Interviewer: How does a binder grip a surface where glycine-rich strand offers little but backbone, beside hydrophobic side chains and a few charges? That is the problem at this site on a VapA/VapB family virulence-associated protein from Pseudomonadota.

The target is: MDDAKLNFDPNLAAREFANSMAGLLAQDQINAATADMLGAAAANQYPAKCSIISAIFYLRFTIEVTADRGYGRVLKTFTGNAGGISSPGGGALFGTVFTNDINRLYAETVSFQFNSSPVMLNVNFFSKGHAFLGNYMSGGVSTVGGTGGGSGHWK

The starting design, a helical minibinder of 67 residues, is: SEEERIKILIELARKFKEVFKLNKEGKYDEAKEIFDEIIEILDKQDTDLHFDFAEIAAAIAEEMANQ

Predicted structure:
């Protein structure tokens, strides 16, 4: 497998996350999440793959945390349905879940927000109290570009 | 079974083409209804099928954009 196709620029991802979350998250939450993306704690990184299906205003996301960056053995699965404005289409993307508490992410996620472009996908996970629990990032290309949010859970 | 899986993917592809067409016609409520049917089917399937269908959806979108 060519791992270079699955890489993304963590500095760009951190800046785009901070910009998109400004005014939505407290600055210290933004700072903590960007530190995770910049590799401050490798133990906070979990290989994951994502499928997106977009019908313009409605999207389906499936995100699977896997045992390694071969993306074969699935450990946990997120499914979520979103509303938004995006291009129609779909794709399979390979990336990373960043979180300082993977078990809390699995147990408490009820909603998410996404930002998608031709060069990256970002999915941000939230608890009932709107606490930021972690995010998914992947580089690469899908036919889906847009932003939105919805509900989902891990199982 | 592999035969049942292929039948499901064909049905999902047909539904997604209709969603794409209805959206292009501005029939958004009808498109949403069919997209909800797609979600109901996916919720009953292994997630490997979600990934296969996502690639099919990408191909359908590219095909229909060229028409």
């Amino acid at each position: 497998m060519d791992d270079a196709k699955l890489n993304f620029d963590p500095n760009l991802a951190a800046r785009e996350f901070a910009n998109s979350m400004a005014g939505l998250l407290a600055q210290d939450q933004i700072n903590a999440a960007t530190a995770d993306m910049l590799g401050a704690a490798a133990a906070n990184q979990y290989p994951a793959k994502c499928s997106i299906i977009s019908a313009i205003f409605y999207l389906r996301f499936t995100i699977e945390v896997t045992a390694d960056r071969g993306y074969g053995r699935v450990l946990k699965t997120f499914t979520g349905n979103a509303g938004g404005i995006s291009s129609p289409g779909g794709g399979a993307l390979f990336g990373t879940v960043f979180t300082n508490d993977i078990n809390r992410l699995y147990a408490e996620t009820v909603s998410f927000q996404f930002n998608s472009s031709p060069v990256m996908l970002n999915v941000n996970f939230f608890s009932k109290g709107h606490a930021f629990l972690g995010n998914y990032m992947s580089g690469g290309v899908s036919t889906v570009g847009g932003t939105g949010g919805g509900s989902g859970h891990w199982k | 079974s592999e035969e049942e899986r292929i039948k499901i993917l064909i049905e999902l592809a047909r539904k997604f083409k209709e969603v794409f067409k209805l959206n292009k016609e501005g029939k958004y409520d009808e498109a949403k209804e069919i997209f909800d049917e797609i979600i109901e089917i996916l919720d009953k399937q292994d997630t490997d099928l979600h990934f296969d269908f996502a690639e099919i959806a990408a191909a359908i979108a590219e095909e229909m954009a060229n028409q």

Designer: Nothing here is measured in a lab; the structures and the effects alike are computed predictions. Each mutant is built on, and compared with, the best design so far, our baseline.

Interviewer: In the binder's third helix, Phe53 rests on target Ile53, while Ala54 meets target Ser51 and shares a backbone hydrogen bond with Gly91. Do Phe53Trp and Ala54Gly gain affinity?

Designer: No, predicted affinity falls sharply, and no reliable binding arrangement emerges. The larger ring may not fit, or glycine may loosen the helix.

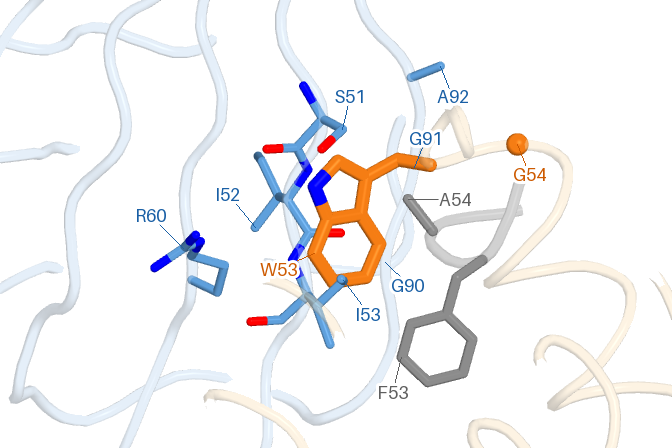
Phe53Trp and Ala54Gly laid onto the earlier pose near target Ser51, Ile53 and Gly91, with old side chains gray, new ones orange and target residues blue. In every panel, a dashed line is a polar contact in that particular model; the discussion ignores those that don't recur across predictions.

Interviewer: Binder Asn23 hydrogen-bonds to target Ala55's backbone and touches Ile56. Binder Phe53 contacts target Ile53, which binder Ala57 only grazes. What follows from Asn23Glu, Phe53Tyr and Ala57Ser?

Designer: Reduced binding is predicted. Glu23 hydrogen-bonds to the backbone of target Ile56 and Phe57 instead, while the other two keep their contacts. Shielding more polar groups from water may cost more than those bonds repay.

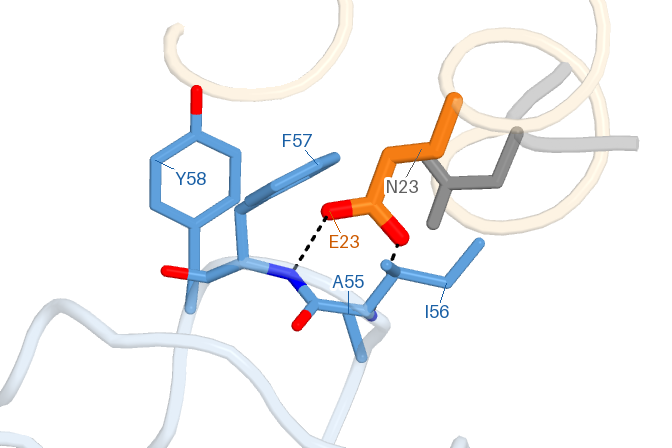
Asn23Glu beside target Ala55, Ile56, Phe57 and Tyr58.

Interviewer: Binder Lys32 lies against target Tyr58, and binder Glu62 against target Thr143. Does the mutant with Lys32Leu and Glu62Arg retain less affinity than the baseline?

Designer: Yes, it is predicted to retain less. Leu32 still meets target Tyr58, but Arg62 hardly reaches Thr143. That looser contact or the altered charges could be responsible.

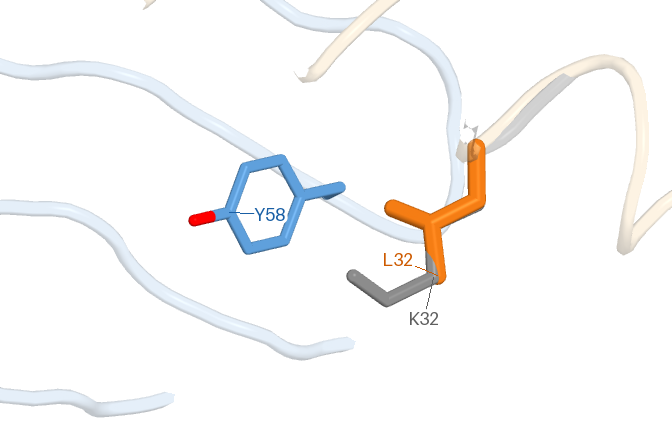
Lys32Leu beside target Tyr58.

Interviewer: Binder Tyr28 and Lys32 touch target Phe57 and Tyr58 respectively, and binder Ala61 skims target Pro88 and Gly89. Weaker or stronger with Tyr28Val, Lys32Arg and Ala61Trp?

Designer: Neither: predicted binding is about the same, so the baseline stays. Val28 and Arg32 keep their partners, and Trp61 covers target Pro88, Gly89 and Thr143, but binder Phe51 loses target Ala92. Gains and losses may cancel.

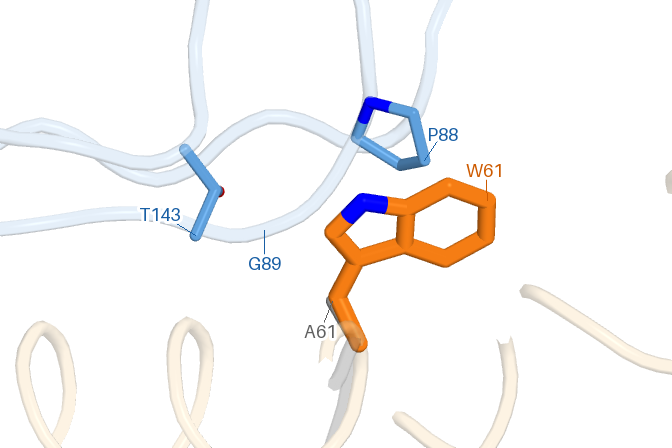
Ala61Trp beside target Pro88, Gly89 and Thr143.

Interviewer: Binder Ile39 leans on target Arg60, binder His50 hydrogen-bonds to target Thr62, and binder Ala58 sits on target Gly90. Do Ile39Leu, His50Thr and Ala58Gly raise affinity?

Designer: Yes, predicted affinity improves, and all three enter the baseline. Leu39 stays on target Arg60, while Thr50 and Gly58 make only glancing contact. Binder Thr47 gains packing against target Glu64, and binder Phe16 leaves target Ile53. Smaller side chains may let the helix settle better, though the contacts don't clearly explain the gain.

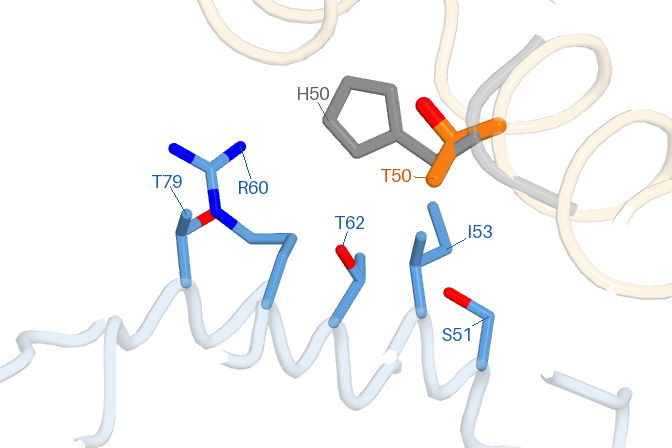
His50Thr near target Ser51, Ile53 and Thr62.

Interviewer: Binder Leu39 touches target Arg60, binder Asp43 forms a salt bridge with it, and binder Glu62 meets target Thr143. How do Leu39Met, Asp43Ser and Glu62Arg affect binding?

Designer: Predicted binding is greatly reduced, with no dependable placement on the target. Losing the salt bridge is a plausible cause, but the other substitutions may contribute.

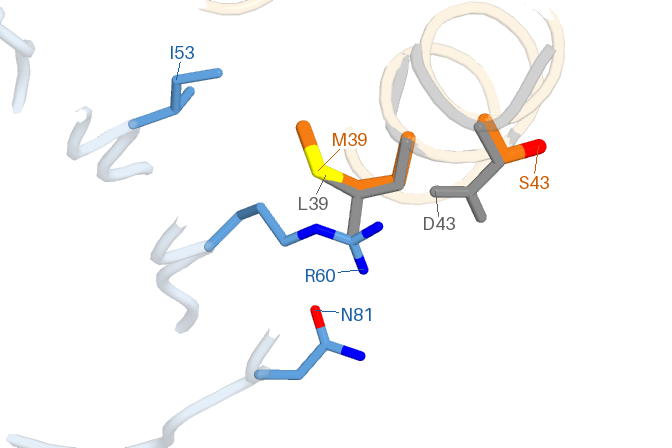
Leu39Met and Asp43Ser near target Ile53, Arg60 and Asn81.

Interviewer: Binder Phe16 contacts target Ser54 and Gly89, and binder Tyr28 contacts target Phe57. Is less affinity retained with Phe16Tyr and Tyr28His?

Designer: No, this mutant is predicted to hold more, and both substitutions carry forward. Tyr16 hydrogen-bonds to the backbone of target Ser54 and Gly89, while His28 keeps its partner. A hydroxyl that satisfies exposed backbone is an attractive explanation, although its effect isn't isolated.

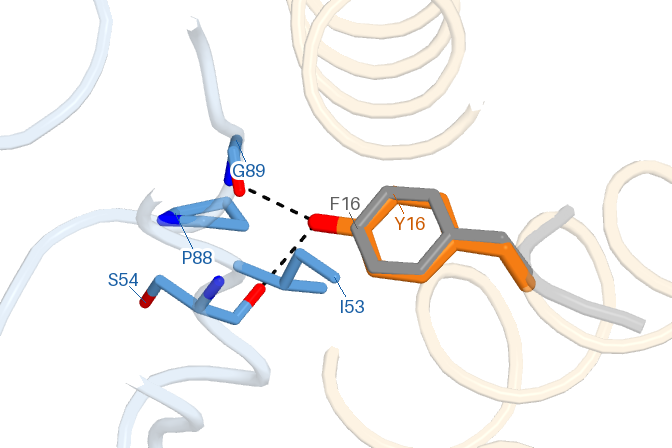
Phe16Tyr beside target Ser54 and Gly89.

Interviewer: Binder Tyr16 now makes those bonds, and binder Phe51 nestles among target Lys49, Cys50, Ser51, Thr62, Glu64 and Ala92. Weaker or stronger with Tyr16Phe and Phe51Trp?

Designer: Much weaker, in the prediction. Phe16 packs without the hydrogen bonds, Trp51 shifts toward target Leu93 and Phe94, and binder Glu55 loses its bond to target Ala92. The missing hydroxyl and the displaced ring may both matter.

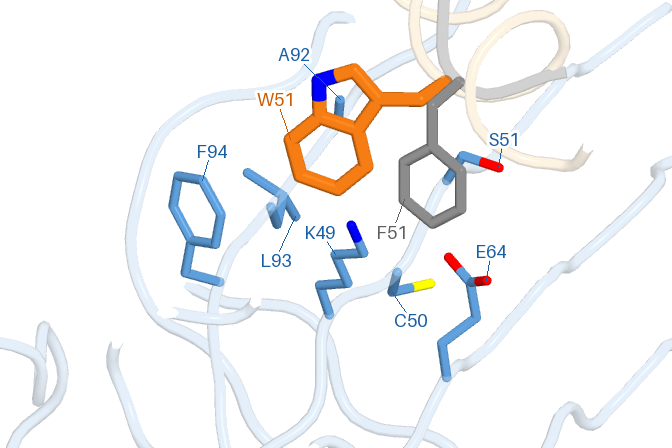
Phe51Trp near target Lys49, Cys50, Ala92, Leu93 and Phe94.

Interviewer: Binder Leu42 scarcely reaches target Ile53. Binder Glu55 lies on target Gly91 and Ala92, hydrogen-bonding to the latter's backbone. Are Leu42Met and Glu55Asp a gain-of-affinity pair?

Designer: No, they reduce predicted affinity. Met42 reaches target Ile53, and Asp55 keeps the hydrogen bond but loses the packing. Binder Phe51 also leaves target Thr62. Aspartate may be too short to bond and pack at once.

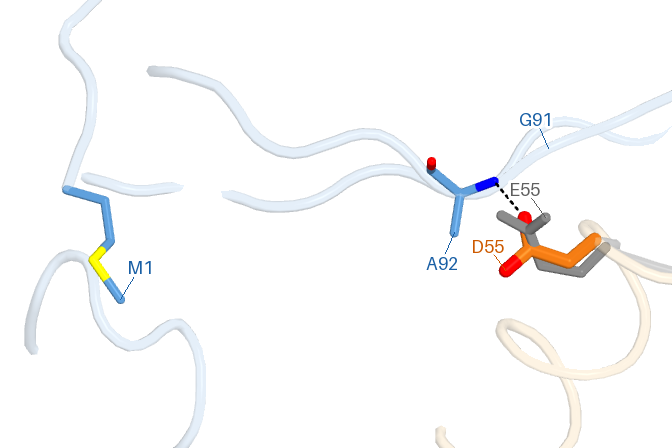
Glu55Asp beside target Gly91 and Ala92.

Interviewer: Binder Leu39 and Phe53 rest on target Arg60 and Ile53 respectively. What is the consequence of Leu39Met with Phe53Ala?

Designer: Greatly reduced binding is predicted. Met39 keeps its partner, but Ala53 hardly reaches target Ile53, and binder Phe51 loses target Thr62. Removing the ring probably sacrifices hydrophobic cover, even though binder Tyr16 now touches that isoleucine.

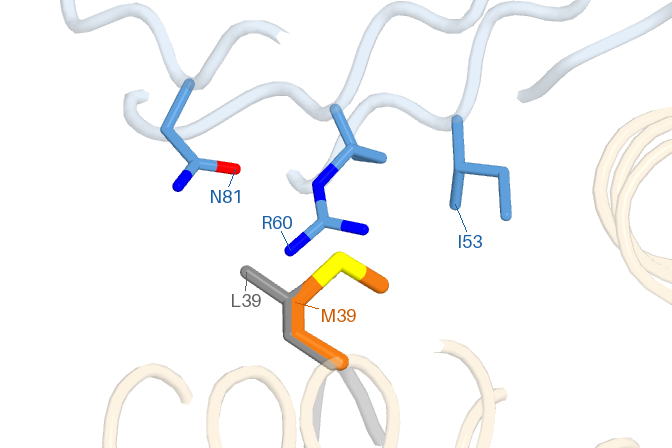
Leu39Met near target Ile53, Arg60 and Asn81.

Interviewer: Binder Phe20 lies on target Pro88, and binder Ala57 brushes target Ile53, Gly89 and Gly90. Do Phe20Gly and Ala57Phe leave less affinity than the baseline has?

Designer: Yes, far less by prediction, and the complex is too uncertain to read contacts from. Glycine may uncover the proline and destabilize the helix, while phenylalanine may crowd the target strand.

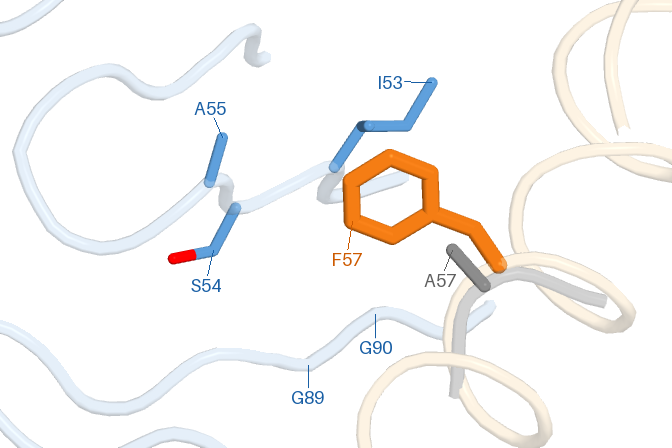
Ala57Phe near target Ile53, Gly89 and Gly90.

Interviewer: Binder Val19 and Leu39 contact target Ala55 and Arg60 respectively, and binder Ala61 just skims target Pro88 and Gly89. Weaker or stronger with Val19Thr, Leu39Met and Ala61Glu?

Designer: Weaker, as modelled. Thr19 largely lets go of target Ala55, although Met39 adds target Ile53 and Glu61 settles on target Pro88 and Gly89. Polar groups may be poor partners for these nonpolar spots.

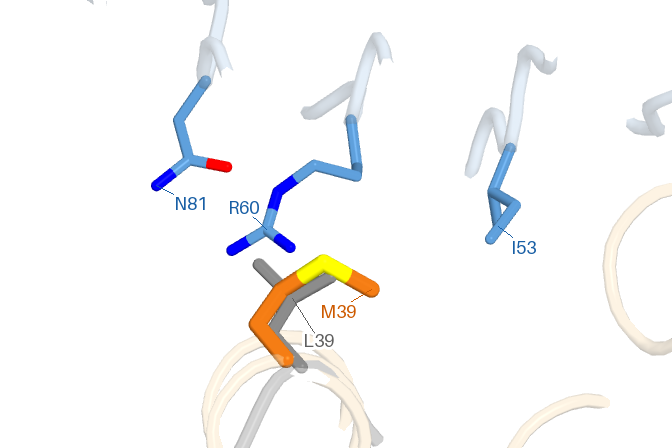
Leu39Met with target Ile53, Arg60 and Asn81.

Interviewer: Binder Thr50 only grazes target Ser51, Ile53 and Thr62, as binder Gly58 does target Gly89, Gly90 and Thr143. Do Thr50Tyr and Gly58Gln gain affinity?

Designer: No, predicted affinity drops steeply. Tyr50 hydrogen-bonds to target Arg60, and Gln58 presses on target Gly90 and Thr143. Yet binder Phe51 and Ala54 lose some packing, and binder Glu55 loses its bond to target Ala92. The added bulk may lever the helix out of place.

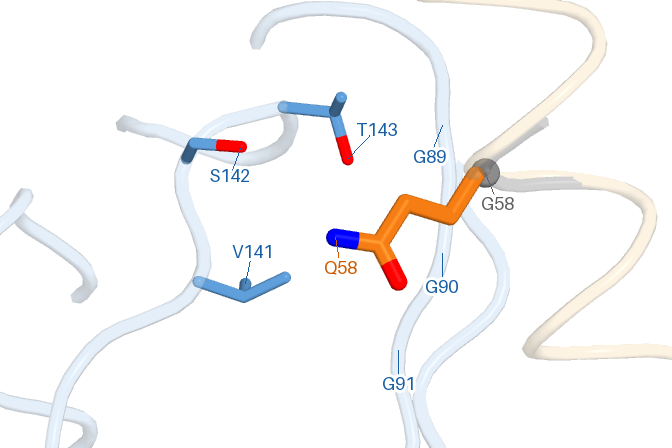
Gly58Gln near target Gly90, Ser142 and Thr143.

Interviewer: With binder Gly58 making only those light contacts and binder Glu62 lying on target Thr143, what do Gly58Ser and Glu62Ser do to binding?

Designer: They are predicted to reduce it. Ser58 hydrogen-bonds to target Gly90's backbone, but Ser62 nearly loses target Thr143. The new bond apparently fails to offset lost packing or added crowding.

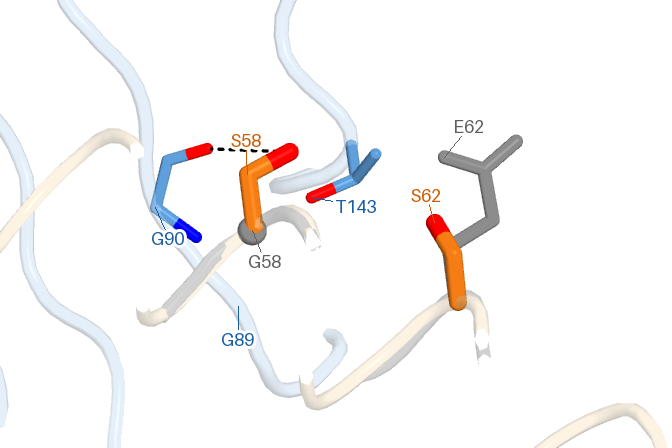
Gly58Ser and Glu62Ser near target Gly89, Gly90 and Thr143.

Interviewer: Binder Phe20 covers target Pro88, while binder Lys24 has no consistent partner on the target. Does the mutant with Phe20Tyr and Lys24Arg retain less affinity?

Designer: No, it is predicted to hold more, and it becomes the baseline. Tyr20 still covers the proline, a common pairing for aromatic rings, and Arg24 also lacks a lasting target contact. These contacts don't explain the improvement.

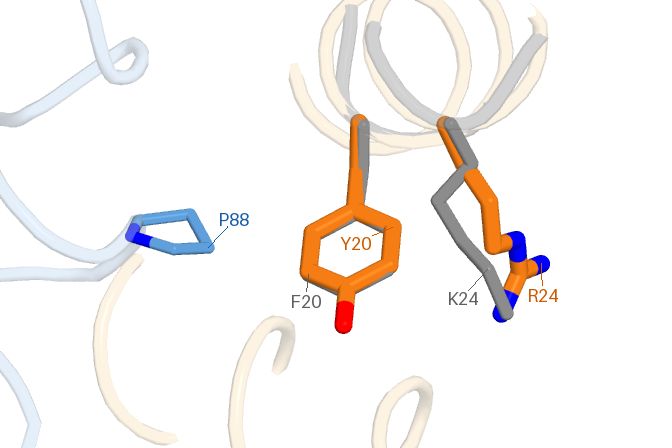
Phe20Tyr and Lys24Arg with target Pro88.

Interviewer: Binder Phe35 sits among target Ile53, Ala55, Tyr58 and Leu59. Binder Phe51 occupies the patch around target Cys50, and binder Ala54 fits against target Ser51, Ile53 and Gly91. Weaker or stronger with Phe35Met, Phe51Tyr and Ala54Gln?

Designer: Far weaker by prediction, with no trustworthy bound structure. Glutamine may not fit where the two backbones approach so closely, but either aromatic replacement could also hurt.

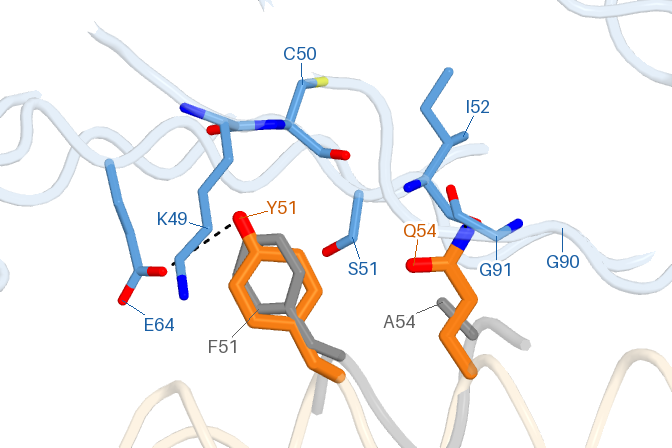
Phe51Tyr and Ala54Gln near target Cys50, Ser51, Glu64 and Gly91.

Interviewer: Binder Leu39 rests on target Arg60, and binder Phe51 fills that same patch. Is Leu39Met with Phe51His a gain in affinity?

Designer: No, computed affinity falls a long way. Met39 stays on the arginine, but His51 only brushes target Lys49, Ser51 and Ala92. The smaller, more polar ring probably leaves the patch underfilled.

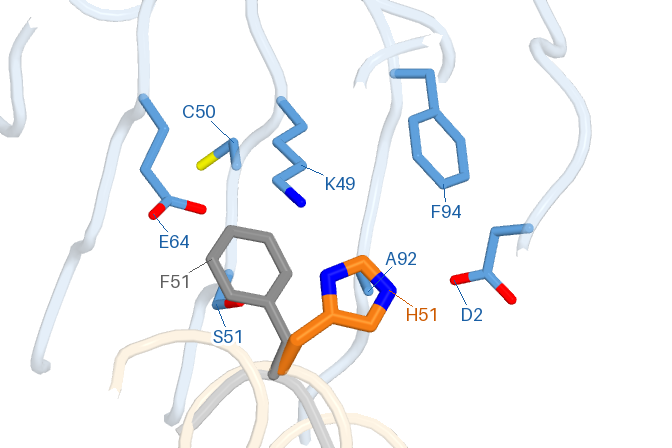
Phe51His near target Lys49, Ser51 and Ala92.

Interviewer: Binder Tyr20 and Leu39 lie against target Pro88 and Arg60 respectively. How would you summarise the effect of Tyr20Ile with Leu39Asp?

Designer: Reduced binding is predicted. Ile20 contacts target Ala55, Ile56 and Pro88, while Asp39 forms a salt bridge with target Arg60 and a hydrogen bond with Asn81. However, binder Asn23 loses target Ile56, and binder Phe35 loses target Ile53. Burying a charge and disturbing nearby packing may outweigh the new bonds.

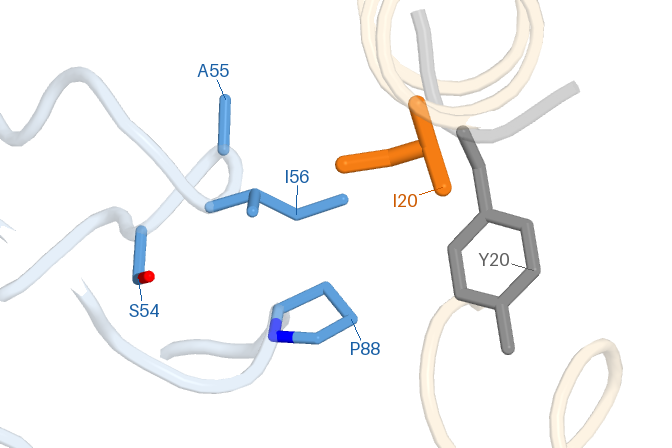
Tyr20Ile near target Ala55, Ile56 and Pro88.

Interviewer: Which design comes out best overall?

Designer: The one carrying Phe16Tyr, Phe20Tyr, Lys24Arg, Tyr28His, Ile39Leu, His50Thr and Ala58Gly. It is predicted to bind far better than the start, with a confidently modelled interface.

Its sequence is: SEEERIKILIELARKYKEVYKLNREGKHDEAKEIFDEILEILDKQDTDLTFDFAEIAGAIAEEMANQ

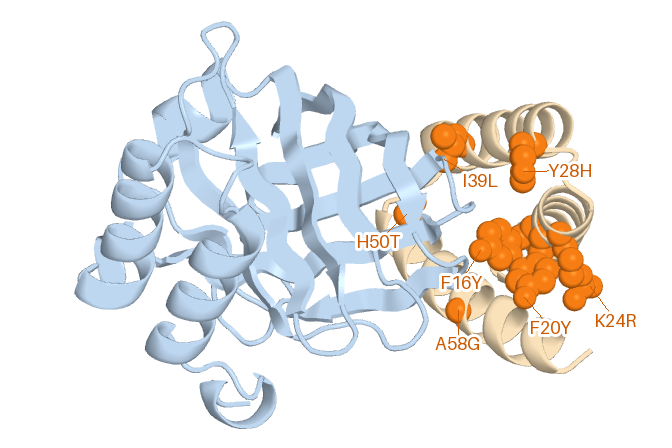
The final complex, with the target pale blue, the binder pale orange and side chains that differ from the start as orange spheres.

Interviewer: So what does this target want from a binder?

Designer: The substitutions come in groups, so preferences at single positions are inferences. The predictions favor aromatic cover: binder Phe35 and Phe53 around target Ile53, binder Tyr20 on target Pro88, and binder Phe51 across the strands near target Cys50.

They also favor hydrogen bonds to exposed target backbone, from binder Tyr16, Asn23 and Glu55. Binder Leu39 and Asp43 serve target Arg60 with packing and charge respectively, while binder Val19 and Glu62 rest on target Ala55 and Thr143.

Where the third helix lies close to the target, small residues are favored: binder Thr50, Ala54, Ala57 and Gly58. The predictions argue against adding bulk there, replacing binder Phe51 or Phe53, or giving up the acidic side chains at binder positions 43 and 62. Every mutant with Leu39Met fares worse, though it never appears alone. A new contact is not enough by itself, particularly when it disturbs the packing and backbone bonds already in place.